# Fitting a minibinder to an XRE family regulator

The surface this binder covers is a mostly helical patch of leucine, isoleucine and methionine side chains, with polar residues and a short loop alongside. It belongs to an XRE family transcriptional regulator from Rhizobiaceae.

Target sequence: MATSKRKKADTDLGTMILRNIAATMERERERRGLNKKELAHLCEMTSPYYLRILDGSANPSLQVITRISTNLKIPLQELMMGQKSGNP

Starting minibinder, 91 residues: SLEEIIRSVEAFFGFNEPDADTPDDRAGERLLREAFARNADRIEAALAAFEAAGGRDARLRARLNYVILETIVEGGLDWIRYKERERRRRQ

The two are predicted to dock like this:
Amino acid sequence: MATSKRKKADTDLGTMILRNIAATMERERERRGLNKKELAHLCEMTSPYYLRILDGSANPSLQVITRISTNLKIPLQELMMGQKSGNP
Amino acid sequence: SLEEIIRSVEAFFGFNEPDADTPDDRAGERLLREAFARNADRIEAALAAFEAAGGRDARLRARLNYVILETIVEGGLDWIRYKERERRRRQ
């Protein structure tokens, strides 16, 4: 493993973004006491699409991501990058 | 390379899909590319440092990823402001 492949590095970054989105949305859902269908509705998406975000099989557009940020009132940086320094 | 990074980001967000050519799609892709252009020196420096260290330094990889993520967030914030300006013009 002398060098990281560009495709793998790009895939790893995309996986990280999606995991950050999924974790942040689930934390907000639990904080609000909502089921997954209710949270998906707030974000103007279907429940099956939300489930695909959670399992990593969706690739939401920039439009969808920014809509999640505005509709749930989560700063875009927090949504896409996660907690800045949660663990030492 | 920087262009490979940009294309991977565009592909991740679906800008390369056949039906992704609405005015909003074109504006979103333009704003994202403009964010990368503004940050090109930072990204290329982080990439060069990572490669010069042999491409295995985890801290340098994390720094590269961080700069790319910051750039994407900048583009997303530009998109939000663009849509807000459009809404205000329509009132």

All structures here are computer models, and every effect on binding is predicted from them rather than measured. Each round edits the parent sequence, meaning the best design so far.

## The patch around target L62

Problem 1. Binder F13, in helix 1, rests against target S61, L62, I65 and M80, while binder F50 has no lasting target contact. In which direction does F13W+F50Q push binding?

Solution. Sharply downward, by prediction, so the edits are dropped. The binder shifts, and W13 keeps target S61 and L62 but loses I65 and M80. Tryptophan may be too bulky here, though F50Q could also contribute.

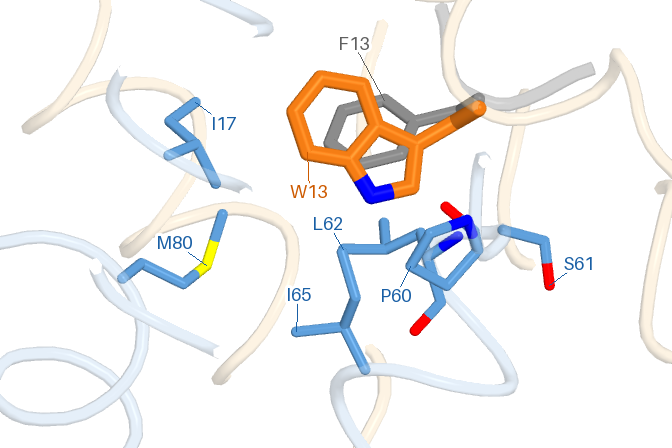
F13W with the old side chain gray, the new one orange, and target residues including S61, L62, I65 and M80 blue. Dashes in these pictures mark polar contacts in a single prediction; some don't hold up in repeat predictions, and the text doesn't count them.

Problem 2. Binder G55 lies in a loop without steady target contact, and G76, in helix 3, grazes target L62, T66 and L76. Following G55Y+G76S, how does binding compare with that of the parent sequence?

Solution. It is predicted to be far worse. S76 and binder W79 meet target L62, but the binder moves and loses contacts made by its F13, N65 and I72. Even a small side chain at 76 may crowd the helix off its seat, although G55Y is not tested alone.

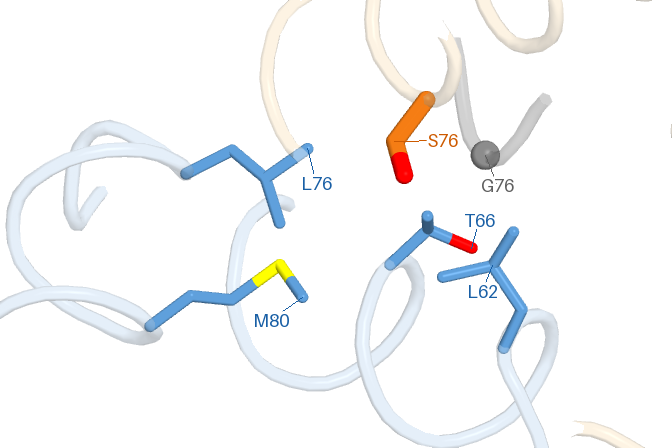
G76S beside target L62, T66, L76 and M80.

Problem 3. Binder F13 touches target S61, L62, I65 and M80, and binder V73, in helix 3, nestles among target L76, Q77, M80 and M81. Could F13Y+V73A give a tighter hold?

Solution. No, the predicted hold is far looser. No reliable bound arrangement emerges, so new contacts cannot be read. A hydroxyl in greasy surroundings and the loss of valine's methyl groups are both plausible costs.

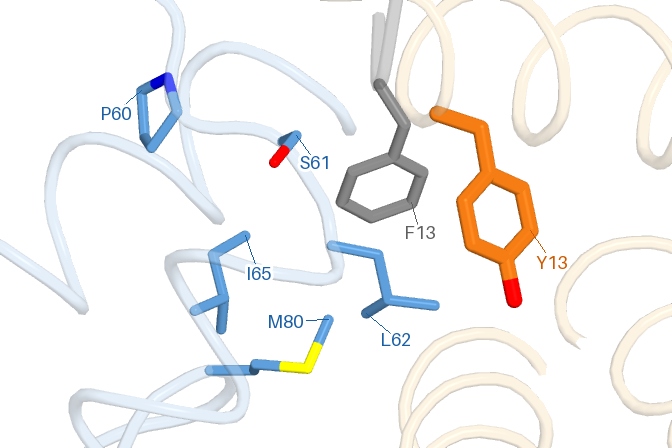
F13Y with target S61, L62, I65 and M80.

Problem 4. In the binder's loops, F15 brushes target L62 and R56 has no steady partner on the target. Which way does F15T+R56K push binding?

Solution. Downward, in the prediction. T15 meets target N59, the binder shifts, and its D25 loses a hydrogen bond to target Q63. Threonine may be too small and polar to replace a ring near the target's leucine.

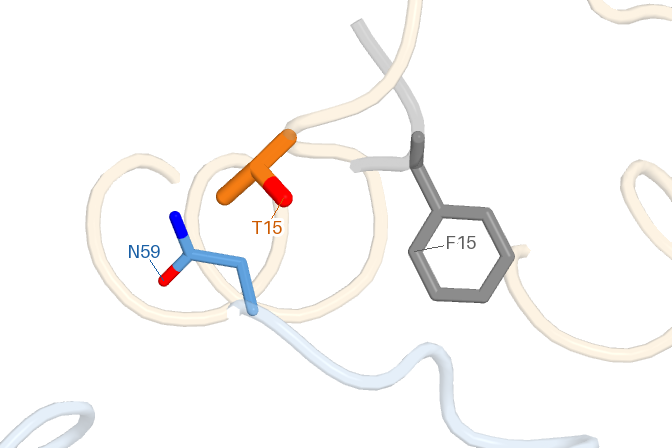
F15T near target N59, with the old binder laid onto the new pose.

Problem 5. In helix 3, binder G76 skims target L62, T66 and L76, and binder W79 leans on target Q63 and T66. After G76V+W79S, how does the binder compare with the parent sequence?

Solution. It is predicted to bind far worse and cannot be placed with confidence. Valine may obstruct the helix's close approach while serine removes a broad contact surface.

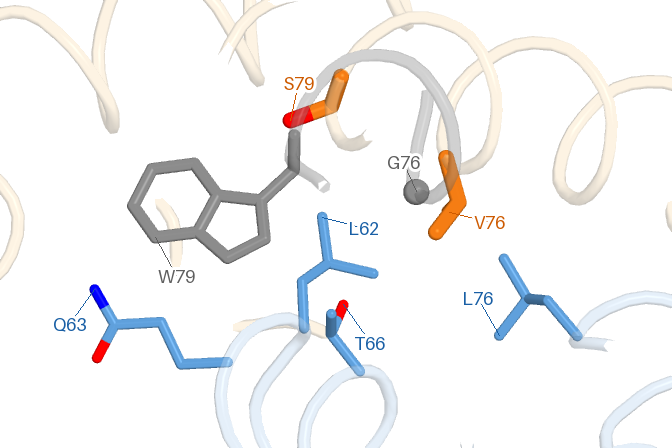
G76V+W79S facing target L62, Q63, T66 and L76.

Problem 6. Binder N16, in a loop, has no lasting target contact, and L77, in helix 3, touches target L76. Could N16D+L77N tighten the hold?

Solution. Yes, the predicted hold is tighter, and this design becomes the parent sequence. N77 still touches target L76. The binder resettles with its F15 against target L62, giving up the hydrogen bond from its D25 to target Q63. Better nonpolar packing may explain the gain, but neither edit can claim it alone.

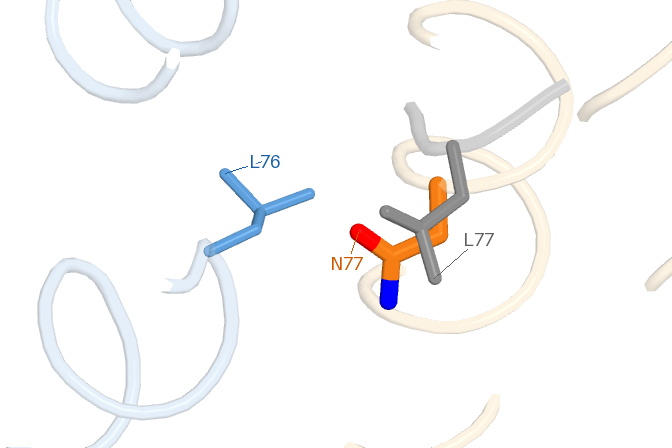
L77N next to target L76.

Problem 7. Binder F13 now contacts target L62, I65 and M80, while binder D25, in helix 2, just reaches target Q63. In which direction does F13H+D25L move binding?

Solution. Nowhere much; predicted binding stays about level, and the parent sequence is kept. H13 lies against target I17 and forms a backbone-to-backbone hydrogen bond with target L62, which may offset the lost packing. L25 only brushes target Q63.

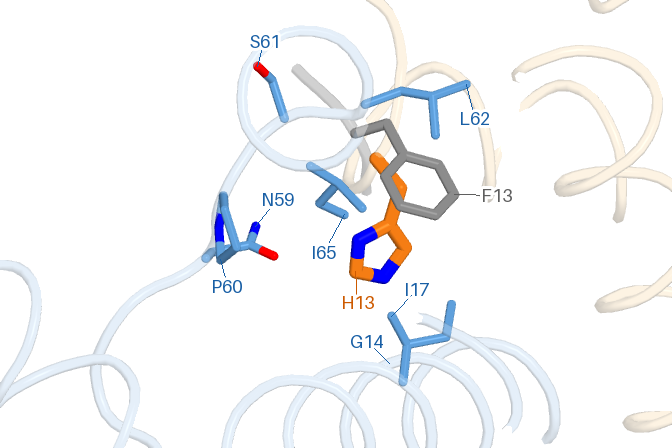
F13H among target I17, N59, L62 and I65.

## The target's methionines and the polar border

Problem 8. In helix 3, binder Y66 covers target M81, and binder I80 touches target T66 and L76. Following Y66R+I80L, how does binding compare with that of the parent sequence?

Solution. It is predicted to be worse. R66 keeps target M81, while L80 keeps target T66 but loses L76. Leucine's different branching may fit less well, though the edits are not separated. A restored hydrogen bond from binder D25 to target Q63 does not compensate.

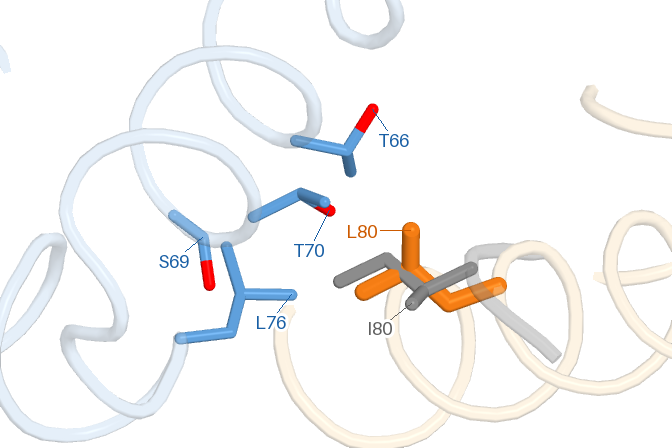
I80L with target T66, S69, T70 and L76.

Problem 9. Binder S8, in helix 1, grazes target R6, and binder D25 grazes target Q63. Could S8G+D25N give a firmer grip?

Solution. Yes, the computed grip is firmer, and both edits join the parent sequence. G8 makes no steady target contact and N25 still only skims target Q63, so the contacts do not explain the gain.

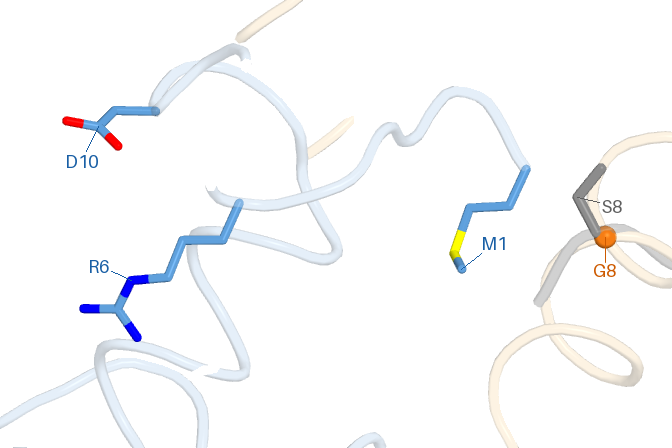
S8G with target M1, R6 and D10.

Problem 10. In helix 3, binder E70 lies against target M81 and binder I72 against target M80. Which way does E70D+I72M push binding?

Solution. Downward, as modelled. The shorter D70 scarcely reaches target M81. M72 keeps target M80 and, like binder F12, gains target I17. However, the binder shifts and loses hydrogen bonds from its F12 to target N59 and from its K83 to target T66. These losses may outweigh the added packing.

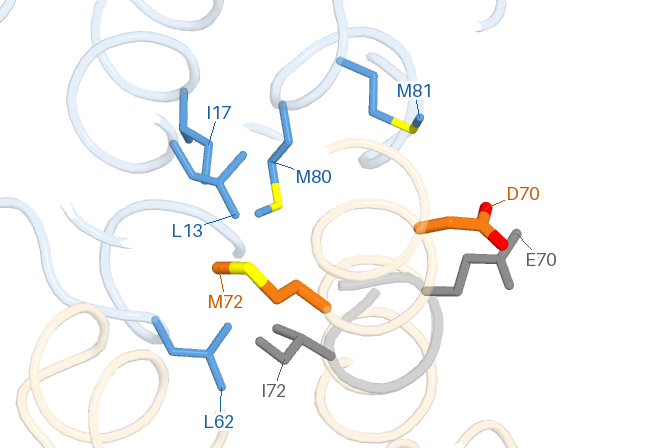
E70D+I72M beside target I17, M80 and M81.

Problem 11. Binder N77 touches target L76, and binder I80 touches target T66 and L76. With N77F+I80S, how does the binder compare with the parent sequence?

Solution. Its predicted binding is far worse, with no dependable placement on the target. Serine probably strips away useful nonpolar surface, and a ring at 77 may be hard to accommodate.

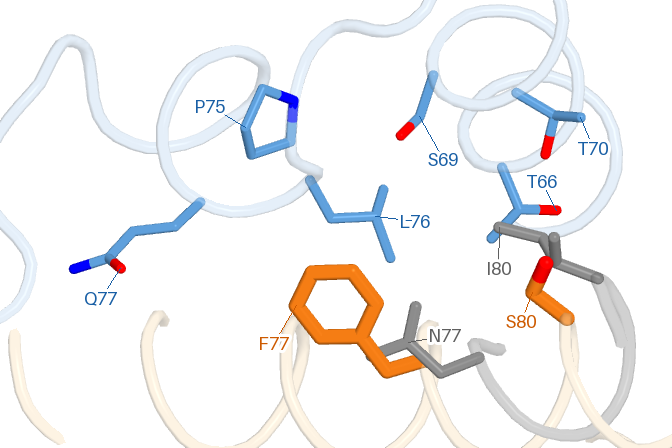
N77F+I80S near target T66, S69, L76 and Q77.

Problem 12. Binder F12, in helix 1, contacts target G14, L18 and N59, with a backbone hydrogen bond to the last. Binder F15 rests on target L62. Could F12K+F15E tighten the hold?

Solution. No, a looser hold is predicted. K12 only brushes target N59, while E15 lies against it and hydrogen-bonds to it. In the shifted binder, D16 gains a hydrogen bond to target Y49, and F13 trades target M80 for S61. The new polar contacts seem a poor exchange for the aromatic packing.

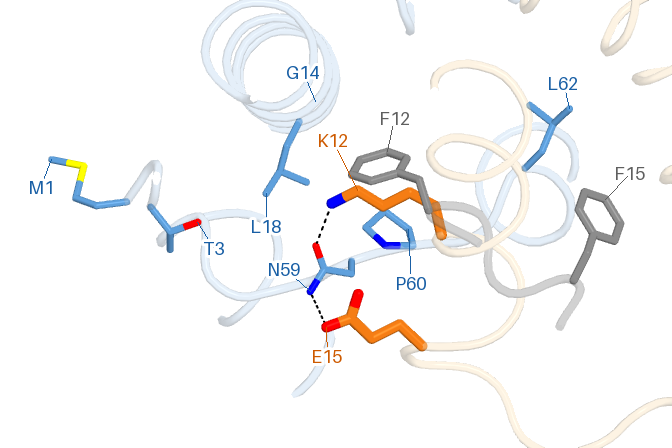
F12K+F15E with target G14, L18, N59 and L62.

## Where binder helices 2 and 3 face the target

Problem 13. Binder G28, in helix 2, has no steady target contact, and binder W79 leans on target L62 and Q63. In which direction does G28L+W79F push binding?

Solution. Upward, by prediction, and this design becomes the parent sequence. L28 reaches target L62 and Q63, while F79 sits against target Q63 and T66. The binder adjusts so that its L32 and I72 also meet target L62. Fuller burial of that leucine is a likely reason, with the credit undivided between the edits.

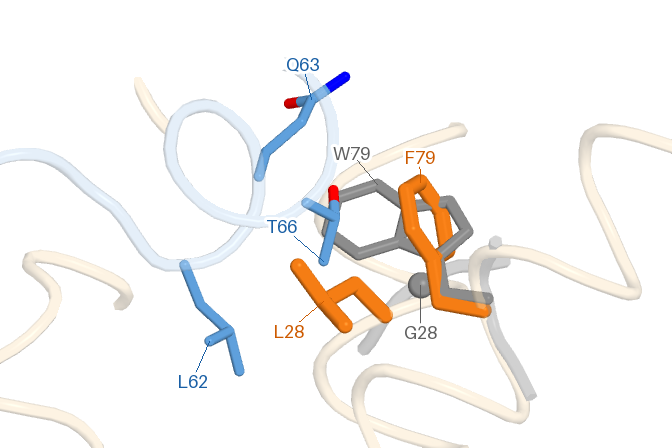
G28L+W79F around target L62, Q63 and T66.

Problem 14. Binder Y66 covers target M81, and binder I80 contacts target T66 and L76. Following Y66K+I80M, how does binding compare with that of the parent sequence?

Solution. It is predicted to be comparable, and the edits are not kept. K66 hardly reaches target M81, but the new methionine retains target T66 and L76 and adds S69. The loss and gain may cancel.

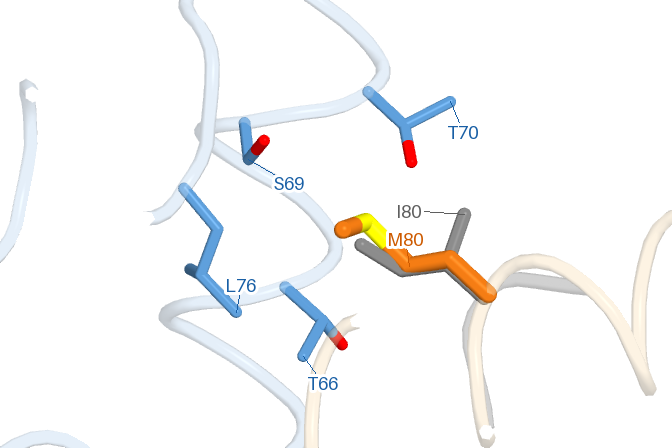
I80M beside target T66, S69, T70 and L76.

Problem 15. Binder F13 sits against target L62, I65 and M80, and binder V73 against target L76, Q77, M80 and M81. Could F13Y+V73G give a tighter hold?

Solution. No, the predicted hold is far looser, with no trustworthy bound position. Glycine removes valine's packing surface and may weaken the helix. As in round 3, tyrosine arrives with a smaller residue at 73, so their effects cannot be separated.

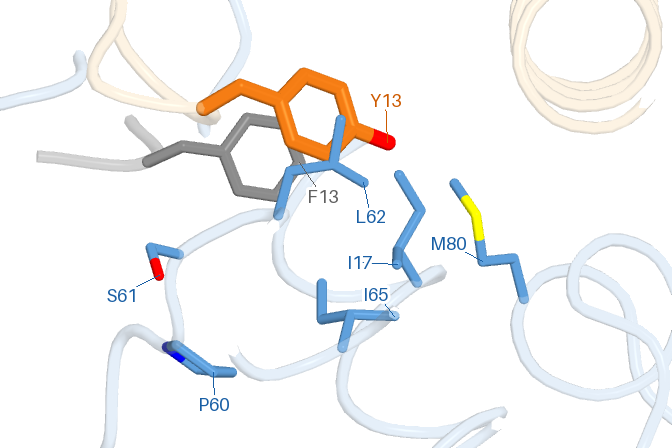
F13Y among target I17, L62, I65 and M80.

Problem 16. Binder L28 touches target L62 and Q63, and binder Y66 touches target M81. Which way does L28F+Y66W move binding?

Solution. Downward, in the prediction. F28 adds target T66 and W66 adds target K84, but binder F12 loses target L18 and binder F13 loses target M80. The larger rings may win their contacts at the expense of helix 1.

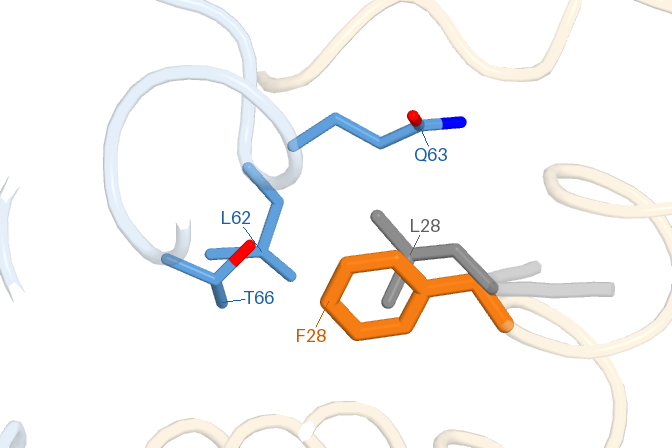
L28F facing target L62, Q63 and T66.

Problem 17. Binder Y66 rests on target M81, and binder L69, also in helix 3, spans target L13, I17, M80 and M81. After Y66N+L69F, how does the binder compare with the parent sequence?

Solution. It is predicted to bind far worse. F69 keeps the same neighbours, but N66 only grazes target M81. Binder F13 and I72 lose target M80, and binder E70 loses target M81. The ring may act as a wedge, although the shorter N66 could share the blame.

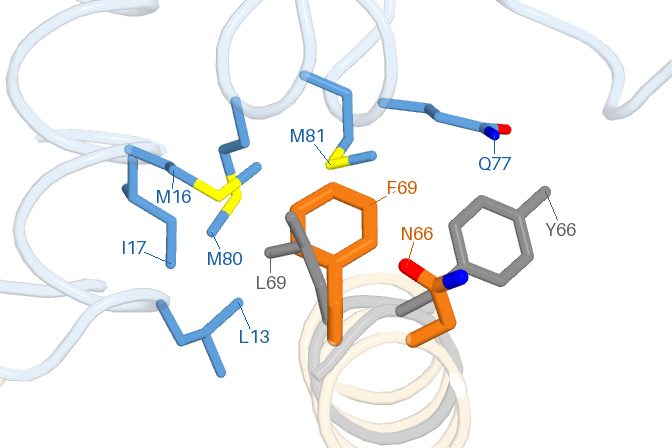
Y66N+L69F with target L13, I17, M80 and M81.

Problem 18. In helix 3, binder R61 forms a salt bridge with target D12, and binder G76 skims target T66 and L76. Could R61T+G76W strengthen the hold?

Solution. No, the expected hold is far looser, and the binder's placement is uncertain. Threonine cannot form the salt bridge, and tryptophan probably finds no room at 76.

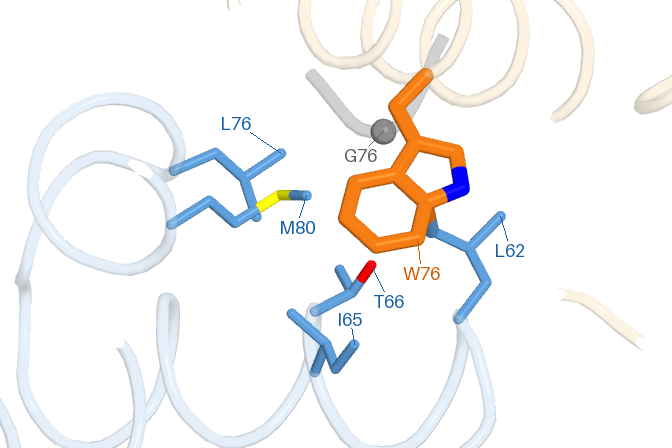
G76W beside target L62, I65, T66, L76 and M80.

## The whole interface

The best design comes from round 13 and carries S8G+N16D+D25N+G28L+L77N+W79F. It is predicted to bind far better than the starting design, with a confidently modelled interface.

Final sequence: SLEEIIRGVEAFFGFDEPDADTPDNRALERLLREAFARNADRIEAALAAFEAAGGRDARLRARLNYVILETIVEGGNDFIRYKERERRRRQ

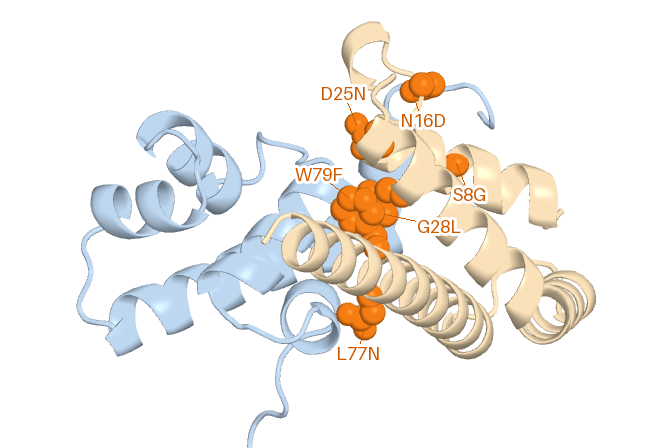
The final complex, with the target pale blue, the binder pale orange, and side chains that differ from the start as orange spheres.

Because every round pairs its edits, preferences at single positions remain inferences. The predictions favor a closely fitted, largely nonpolar face on binder helix 3, with L69, I72 and V73 over the patch around target M80 and M81. They favor keeping glycine at binder position 76, where serine, valine and tryptophan all accompany large losses. At binder position 80, isoleucine or perhaps methionine suits the reach to target T66 and L76, while 77 accepts asparagine. Binder Y66 covers target M81, and binder R61 pairs with target D12.

Around target L62 and the adjoining loop, the predictions favor phenylalanine at binder positions 12, 13, 15 and 79, with leucine at 28 and 32. Histidine appears tolerable at 13. They disfavor designs with polar replacements at 12 and 15, smaller residues at 73, serine at 79 or 80, or bulkier side chains at 13, 28 and 69. Overall, they favor nonpolar side chains large enough to cover this surface without displacing their neighbours.